# Editing an antibody Fv against a bacterial DUF5615 domain-containing protein

An arginine projected from a helix of the target, a bacterial DUF5615 domain-containing protein, and met both chains of the starting antibody Fv. All structures and binding outcomes here came from computation, and none was measured.

Target sequence: MKIVLDESVSYGLVEILLRDGHQIVAIANSAASGNADEEVFTRACDSESVLITRDYHLTNPRRYPSEKTGGIIFIRHGNLTSEEEILLVTRFLSTQPHTELRGRLVTLCKDSVRIR

Starting Fv: VH: EVKLHQSGAELVNPGASVKISCKAPGYTSTNQLFEWVKQRPGHGLEWIGEILVYLSITNYNEKFKDKATFTADTSSNTAYMQLSSLTSDDSAVYYCAKQPNMYWGQGTTVTVSS VL: DIELTQSPSSMYASLGERVTITCKASQDINSFLNWFQQKPGKSPKTLIYHASKLKDGVPSRFSGSGSGQDYSLIISSLEFEDMGIYYCLQLNSSKFTFGGGTKLELK

Folding the sequences together gives this model.
Amino acid sequence: MKIVLDESVSYGLVEILLRDGHQIVAIANSAASGNADEEVFTRACDSESVLITRDYHLTNPRRYPSEKTGGIIFIRHGNLTSEEEILLVTRFLSTQPHTELRGRLVTLCKDSVRIR
Amino acid sequence: EVKLHQSGAELVNPGASVKISCKAPGYTSTNQLFEWVKQRPGHGLEWIGEILVYLSITNYNEKFKDKATFTADTSSNTAYMQLSSLTSDDSAVYYCAKQPNMYWGQGTTVTVSS
Amino acid sequence: DIELTQSPSSMYASLGERVTITCKASQDINSFLNWFQQKPGKSPKTLIYHASKLKDGVPSRFSGSGSGQDYSLIISSLEFEDMGIYYCLQLNSSKFTFGGGTKLELK
């Protein structure tokens, strides 16, 4: 599937996603000053990509309606290590039918997954 | 159907260690998760943990954290589980399974002699 | 830990009968539930993944349904080879857990 990554995610995740046959359309920094959040979201909309991010601001449904994207995967990171983050995302993508992700907002926590 | 191949049955002494292998066909993937599962009569099925073989990233069930150690060889698409300090409670059938969709191995019976 | 409660623990059914096995989770697992079959002396075989998706090569008489906390495995017309034990497995958390199993025997 097509993926837009926020630079906030662990770099090892890029390598794993490519090896699993995904297409990385862009790697962007939603934490940069100005309208960086909006640019990351727009890129995911224009390419109909799944956006993977640690940036809580991208979960605001009024500003960033996930239904305009291939889906938004928000990693709620608390005290996650880079390895824990990579495993959390990889496991979710290995157990989720990709067609059911479209337009959804997914929150990945250490011990749970929420989908709305 | 794709099947994982596990190493053969083990008969071992208390206090010893054993290392179980689980090999996936080379054409399946190098970046997939391997799951390890213990089955005993009367105790049901218990998830031991998992390893992402490409990066050797592990996740253990806390119950097994001091019992099991996962390693992998990505060039042969093989996952390993070592069980240490064996007791009679470790006598079981051990399965590996691989994501996605949980393809199972044939199982490895470990018998710890009294 | 997420607990899975299967019902019934065992049952007898006739050839051609519709069989329903249930799995109840202690919390919402968002359809992250697999069903698998284990015949005596054999390794497990995954039947259903993601609550309702039939794994390739599994006969179409098997189906899965449910959401949230309540899930079912359905065999529309029982065949002789369907004897065995059926388990649910949840994959929604960092720790996977299994149901206690349902033993299905033919009359």
């Amino acid at each position: 599937m097509k993926i837009v990554l926020d630079e906030s995610v662990s770099y090892g995740l890029v390598e794993i996603l490519l090896r699993d046959g995904h297409q990385i359309v862009a790697i962007a920094n939603s934490a940069a000053s100005g309208n960086a959040d909006e640019e990351v979201f727009t890129r995911a909309c224009d390419s109909e990509s799944v956006l993977i991010t640690r940036d809580y601001h991208l979960t605001n449904p009024r500003r960033y309606p996930s239904e305009k994207t291939g889906g938004i995967i928000f990693i709620r990171h608390g005290n996650l290590t880079s390895e824990e983050e990579i495993l959390l995302v990889t496991r979710f993508l290995s157990t989720q039918p990709h067609t059911e992700l479209r337009g959804r907002l997914v929150t990945l926590c250490k011990d749970s997954v929420r989908i709305r | 159907e794709v099947k994982l191949h596990q190493s053969g049955a083990e008969l071992v002494n208390p206090g010893a260690s054993v290392k179980i292998s689980c090999k996936a066909p080379g054409y399946t993937s190098t970046n997939q998760l391997f799951e390890w599962v213990k089955q005993r009569p009367g105790h049901g099925l218990e998830w031991i943990g998992e390893i992402l073989v490409y990066l050797s990233i592990t996740n253990y069930n806390e119950k097994f954290k001091d019992k099991a150690t996962f390693t992998a060889d990505t060039s042969s698409n093989t996952a390993y589980m070592q069980l240490s300090s064996l007791t009679s409670d470790d006598s079981a059938v051990y399965y590996c399974a691989k994501q996605p969709n949980m393809y199972w191995g044939q199982g490895t019976t470990v018998t710890v002699s009294s | 830990d997420i607990e899975l409660t299967q019902s019934p623990s065992s049952m007898y059914a006739s050839l051609g009968e519709r069989v329903t096995i249930t799995c109840k989770a202690s919390q919402d697992i968002n359809s992250f539930l697999n069903w698998f079959q284990q015949k005596p002396g054999k390794s497990p075989k995954t039947l259903i993944y993601h609550a309702s998706k039939l794994k390739d090569g599994v006969p179409s008489r098997f189906s899965g349904s449910g959401s949230g906390q309540d899930y079912s495995l359905i065999i529309s017309s029982l065949e002789f080879e369907d004897m065995g034990i059926y388990y649910c497995l949840q994959l929604n958390s960092s720790k996977f857990t299994f149901g206690g199993g349902t033993k299905l025997e033919l009359k």

That residue, Arg91, formed a salt bridge with H:Glu50 and lay against H:Leu33 and L:Phe96. The prefixes H: and L: mark the binder's heavy and light chains, and unprefixed residues belong to the target. Numbering is sequential along each chain.

Trial 1. Changing H:leucine 55 to tyrosine and L:asparagine 30 to glutamate gave a predicted gain, and both edits were kept. In CDR-H2, the tyrosine retained Ile16, left Ile86 and hydrogen-bonded to Glu15. In CDR-L1, the longer glutamate reached Arg114 and the Ile115 backbone, while L:Asn92 took over bonding to the Val113 backbone. Either edit could have been responsible.

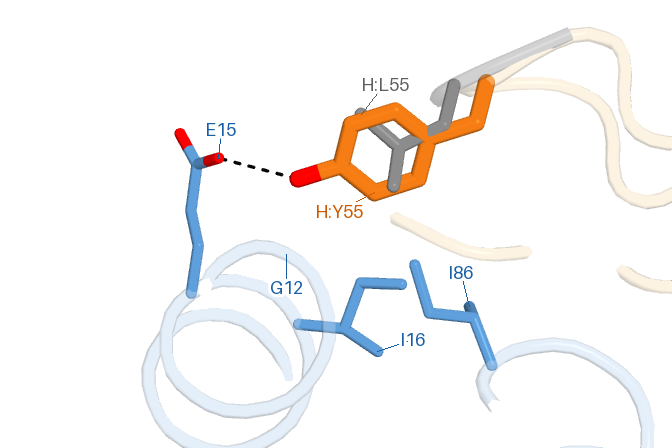
H:leucine 55 to tyrosine near Gly12, Glu15, Ile16 and Ile86, with the old side chain gray, the new one orange and target residues blue. The close-ups each come from a single predicted structure, whose polar contacts are dashed; the description keeps to bonds found in a majority of the models.

Trial 2. H:isoleucine 57 to leucine with L:asparagine 92 to aspartate produced a large predicted loss and was discarded. Both H:Leu57 and H:Asn59 lacked the earlier contact with Leu87, whereas the CDR-L3 aspartate still bonded to Val113. Altered branching may have spoiled the hydrophobic fit, though the added charge could also have mattered.

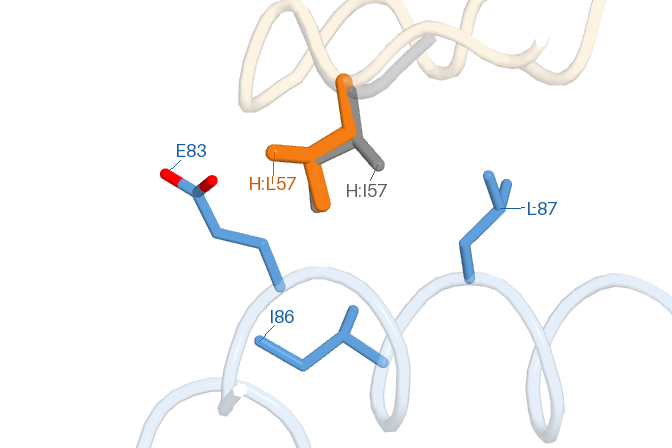
H:isoleucine 57 to leucine beside Glu83, Ile86 and Leu87.

Trial 3. With H:asparagine 31 to serine and L:phenylalanine 32 to arginine, the Fv outperformed the best design so far in silico, and both edits were carried forward. The CDR-H1 serine gave up Ile16. The arginine lost Ile115 but stayed against Phe92 and Val113, adding hydrogen bonds to Thr95 and Gln96. Its long stem and polar tip plausibly suited this mixed surface, although neither edit was tested alone.

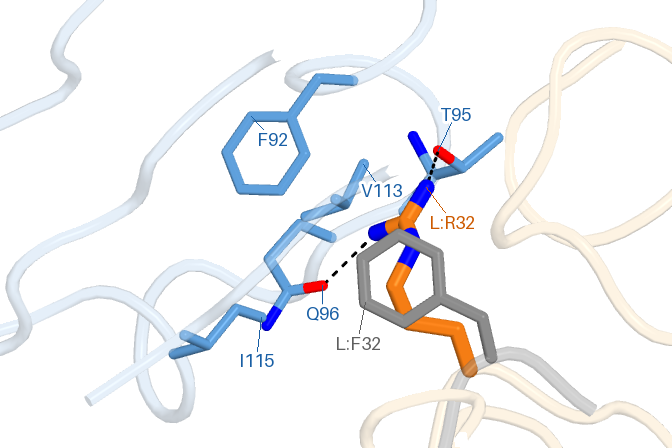
L:phenylalanine 32 to arginine among Phe92, Thr95, Gln96, Val113 and Ile115.

Trial 4. L:glutamate 30 to phenylalanine and L:phenylalanine 96 to tyrosine were predicted to be tolerated, but a tie did not carry edits forward. L:Phe30 covered Val113 through Ile115 without the backbone hydrogen bond, while L:Tyr96 added a bond to Arg91. These changes may have offset each other.

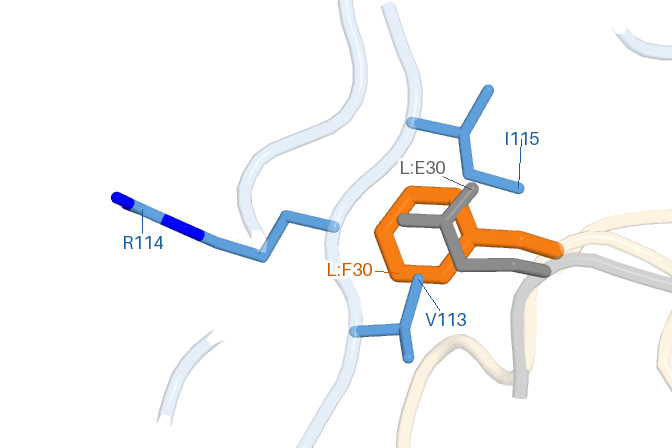
L:glutamate 30 to phenylalanine beside Val113, Arg114 and Ile115.

Trial 5. Changing H:glutamine 32 to lysine and L:serine 94 to alanine left the prediction about level. The lysine brought a like charge near Arg19. The alanine lost the hydrogen bond to Asp111 but preserved the one to Arg91, which came from the binder's backbone and needed no hydroxyl.

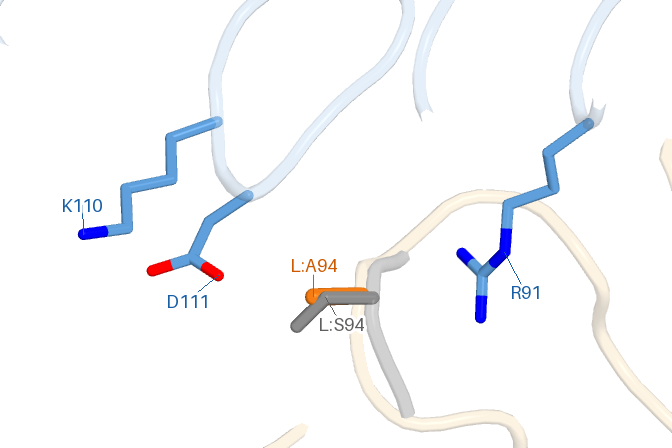
L:serine 94 to alanine near Arg91, Lys110 and Asp111.

Trial 6. H:threonine 30 to alanine with H:glutamine 99 to leucine brought no predicted gain or loss. The alanine bonded to Asp20 through its own backbone, and H:Ser31 added bonds there, perhaps compensating for the threonine. In CDR-H3, leucine rested on Thr95 as glutamine had.

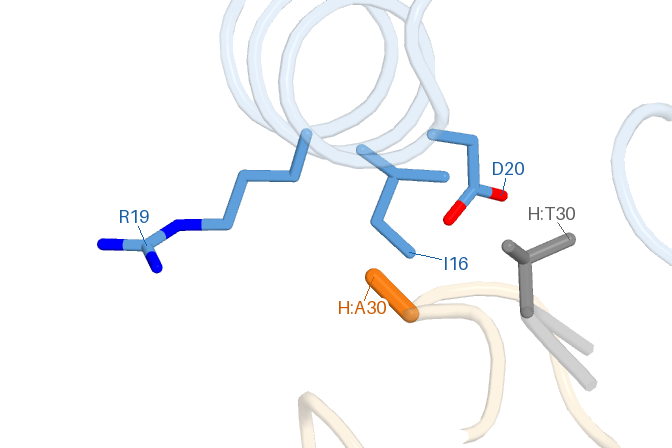
H:threonine 30 to alanine near Ile16, Arg19 and Asp20, with the old binder superimposed on the new pose.

Trial 7. L:lysine 95 to asparagine and L:phenylalanine 96 to isoleucine were tolerated in silico. The lysine had only grazed Arg91, so it had little to lose. Isoleucine surrendered most of the ring's contact with Arg91, suggesting that this packing was dispensable.

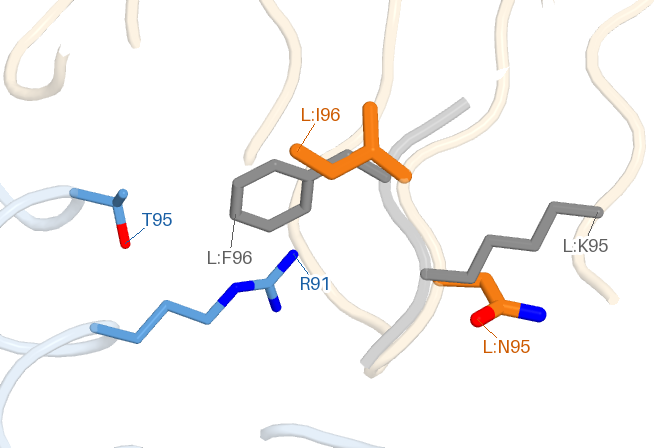
L:lysine 95 to asparagine and L:phenylalanine 96 to isoleucine near Arg91 and Thr95.

Trial 8. The pairing of H:tyrosine 55 to threonine and H:isoleucine 57 to histidine was predicted to be neutral. Threonine lost Gly12 and Ile86 and scarcely reached Ile16. Histidine lay against Glu83, Glu84 and Leu87, retaining the Leu87 contact that leucine had lost in trial 2.

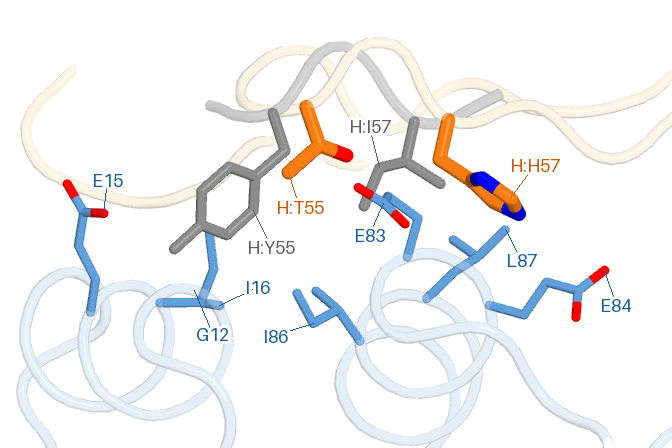
H:tyrosine 55 to threonine and H:isoleucine 57 to histidine near Gly12, Ile16, Glu83, Glu84, Ile86 and Leu87.

Trial 9. H:serine 31 to aspartate plus L:serine 94 to tyrosine roughly matched the best design so far in silico. The aspartate found no lasting partner. The tyrosine kept the backbone bond to Arg91 and paired with the Asp111 backbone, again suggesting that the main chain mattered most here.

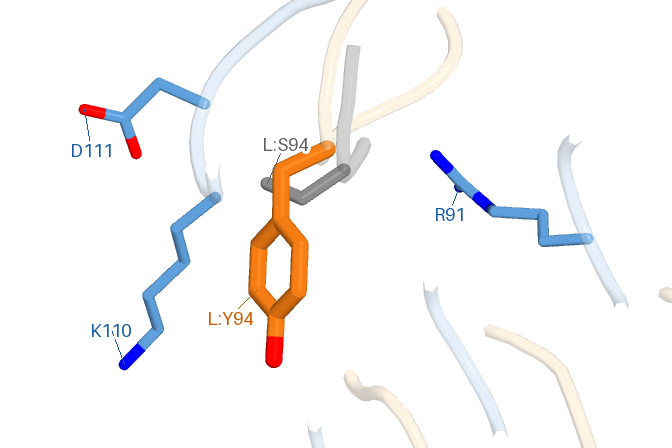
L:serine 94 to tyrosine beside Arg91, Lys110 and Asp111.

Trial 10. Changing H:asparagine 59 to phenylalanine and L:leucine 91 to tyrosine made little predicted difference. The rings inherited the old contacts, with Leu87 and Thr95 respectively, so their extra bulk reached no new partner.

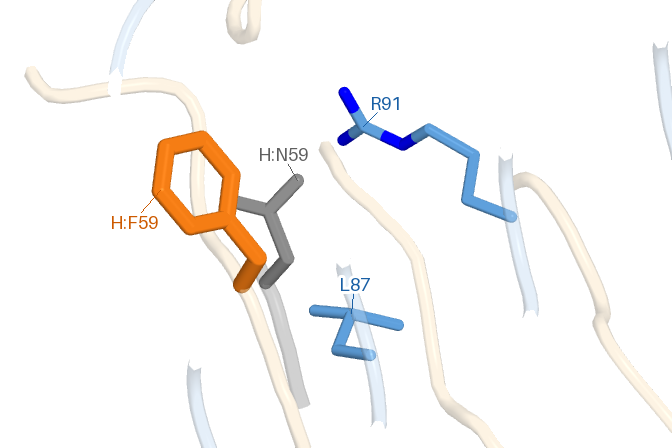
H:asparagine 59 to phenylalanine near Leu87 and Arg91.

Trial 11. H:serine 31 to arginine with H:tyrosine 54 to threonine was predicted to be tolerated. The arginine turned a marginal contact into a salt bridge with Asp20 and a hydrogen bond to Ser94. Threonine kept Ile16 and Arg19 but lost Glu15, possibly cancelling any benefit.

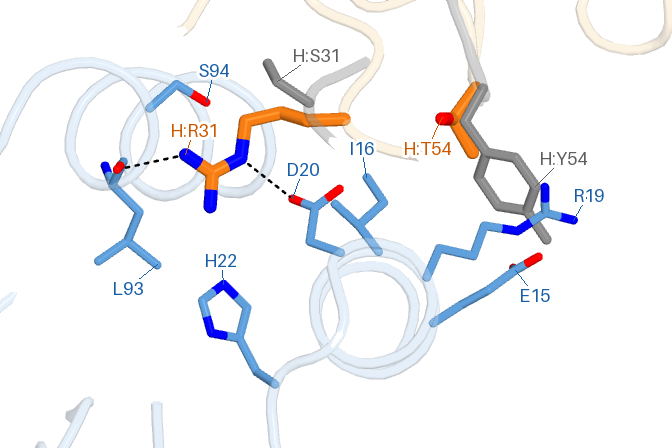
H:serine 31 to arginine and H:tyrosine 54 to threonine near Glu15, Ile16, Arg19, Asp20 and Ser94.

Trial 12. H:asparagine 59 to isoleucine and the framework edit L:tyrosine 49 to tryptophan yielded a computed tie. Isoleucine stayed on Leu87 and tryptophan on Pro97. Making these existing contacts more hydrophobic apparently added little.

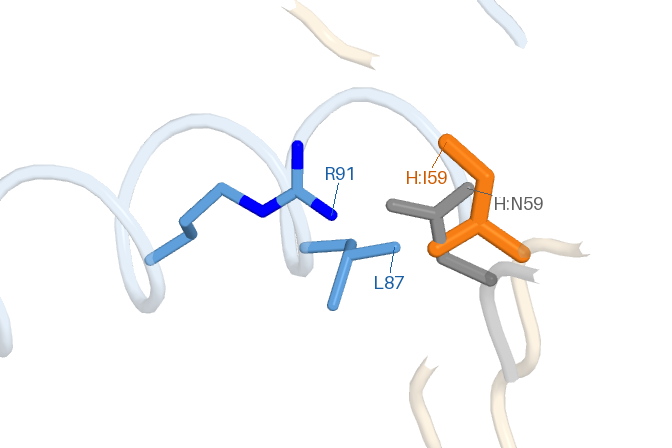
H:asparagine 59 to isoleucine beside Leu87 and Arg91.

Trial 13. After H:asparagine 59 to aspartate and L:tyrosine 49 to isoleucine, the prediction hardly moved. Aspartate gave Arg91 another salt bridge, but isoleucine largely left Pro97, and L:Lys53 lost its bridge to Glu100. One charge pair may simply have replaced another.

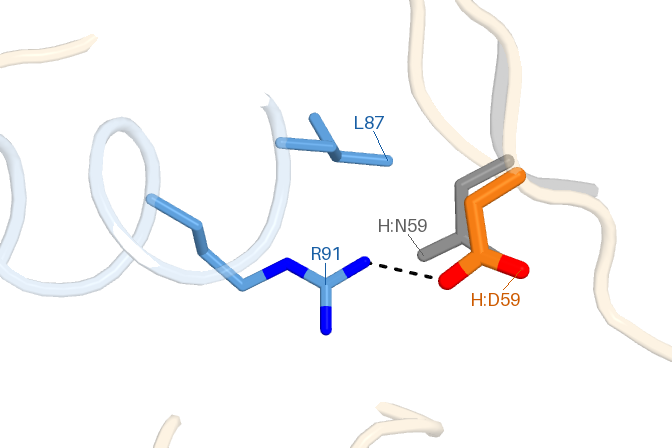
H:asparagine 59 to aspartate with Leu87 and Arg91.

Trial 14. H:leucine 52 to phenylalanine and H:isoleucine 57 to threonine were tolerated in silico. The ring reached Ile16, where leucine had only skimmed Ile86, Leu87 and Thr90. Threonine, branched like isoleucine, held Leu87 while losing Glu83 and Ile86, consistent with Leu87 being the important partner.

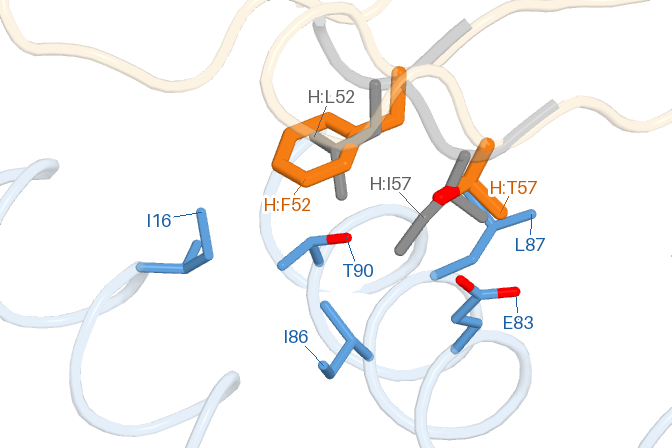
H:leucine 52 to phenylalanine and H:isoleucine 57 to threonine near Ile16, Glu83, Ile86, Leu87 and Thr90.

Trial 15. Changing H:leucine 33 to glycine and L:arginine 32 to leucine was predicted to be damaging, and neither edit was kept. Glycine removed the packing against Arg91. Leucine retained only Val113, having no polar tip for Thr95 and Gln96. Either loss could have explained the result.

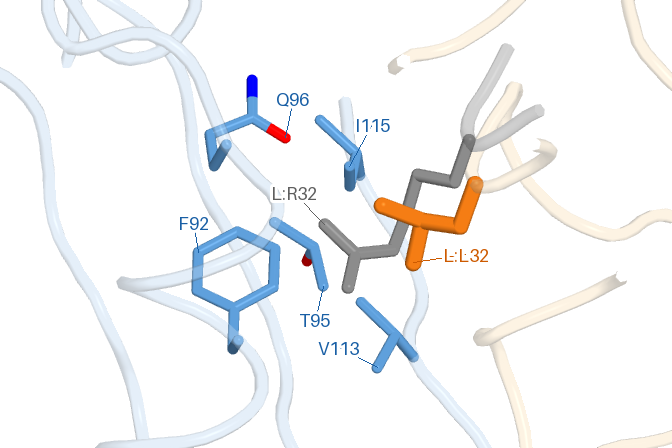
L:arginine 32 to leucine among Phe92, Thr95, Gln96, Val113 and Ile115.

Trial 16. H:serine 31 to glycine with H:glutamine 99 to methionine was neutral in silico. Glycine bonded to Asp20 through its backbone, and methionine preserved the contact with Thr95. Neither role seemed to need a polar side chain.

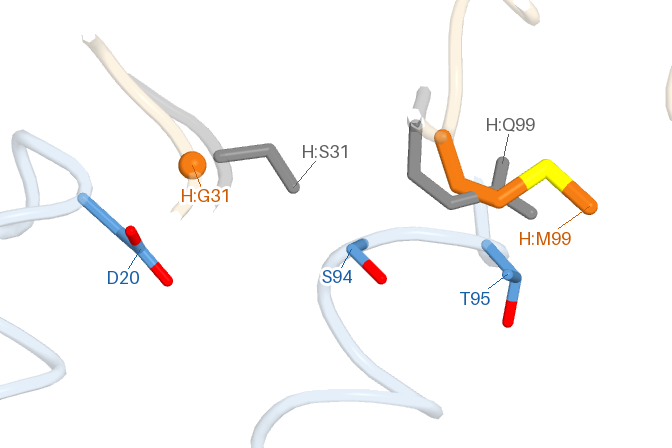
H:serine 31 to glycine and H:glutamine 99 to methionine near Asp20, Ser94 and Thr95.

Trial 17. With H:tyrosine 55 to serine and L:arginine 32 to tyrosine, the Fv greatly underperformed in silico and was set aside. Serine barely reached Ile16. L:Tyr32 packed broadly and bonded to Gln96 but not Thr95, while L:Glu30 lost Ile115. Since a small H:Thr55 had been tolerated, the arginine's removal seemed the likelier cause, though it was not isolated.

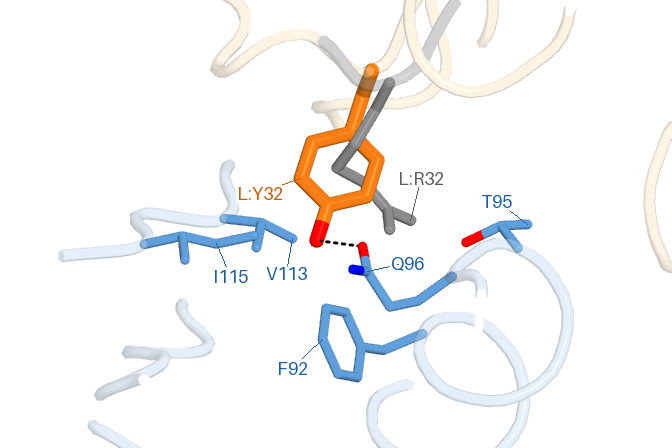
L:arginine 32 to tyrosine among Phe92, Thr95, Gln96, Val113 and Ile115.

Trial 18. H:leucine 52 to glycine and L:tyrosine 49 to leucine led to a predicted loss and were dropped. Neither new residue held a target contact, H:Tyr54 left Ile16, and H:Tyr55 lost its bond to Gly12. Reduced contact with Pro97 had been tolerated in trial 13, so glycine may have loosened CDR-H2.

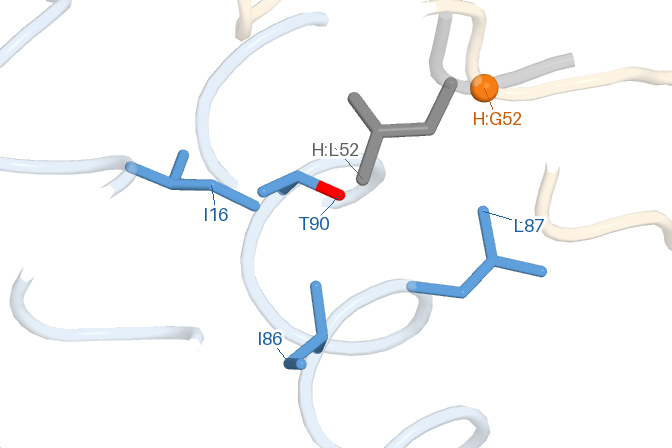
H:leucine 52 to glycine near Ile16, Ile86, Leu87 and Thr90.

The best design overall came from trial 3 and carried H:Ser31, H:Tyr55, L:Glu30 and L:Arg32. It far outperformed the starting Fv in silico, with a confidently predicted interface.

Final Fv: VH: EVKLHQSGAELVNPGASVKISCKAPGYTSTSQLFEWVKQRPGHGLEWIGEILVYYSITNYNEKFKDKATFTADTSSNTAYMQLSSLTSDDSAVYYCAKQPNMYWGQGTTVTVSS VL: DIELTQSPSSMYASLGERVTITCKASQDIESRLNWFQQKPGKSPKTLIYHASKLKDGVPSRFSGSGSGQDYSLIISSLEFEDMGIYYCLQLNSSKFTFGGGTKLELK

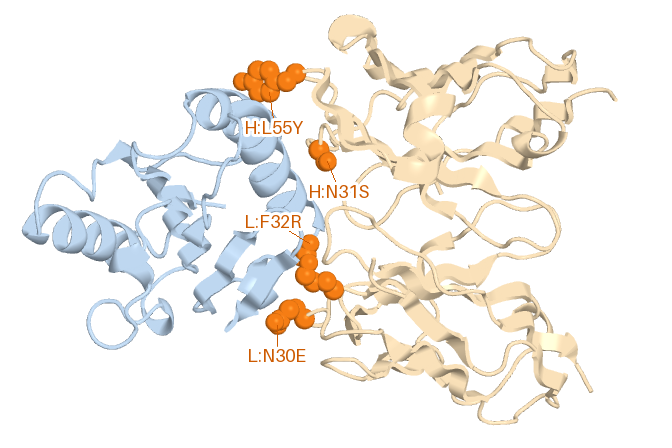
The final complex, with the target pale blue, the binder pale orange and side chains that differ from the start as orange spheres.

The predictions favored arginine at L:32, packing against Phe92 and Val113 while hydrogen-bonding to Thr95 and Gln96. Beside it, L:Glu30 and L:Asn92 engaged the target's strand backbone. Arg91 was held by the acidic H:Glu50, the hydrophobic H:Leu33 and the CDR-L3 backbone. Across the helices, the favored design placed tyrosines at H:54 and H:55 over Ile16, though threonine was tolerated at either, and a side chain at H:57 that reached Leu87. Positions H:31, H:59, H:99 and L:94 accepted varied chemistry without further predicted gain.

Because edits came in pairs, the cautions remained inferences. The predictions disfavored designs with leucine or tyrosine at L:32, glycine at H:33 or H:52, or leucine at H:57 together with aspartate at L:92.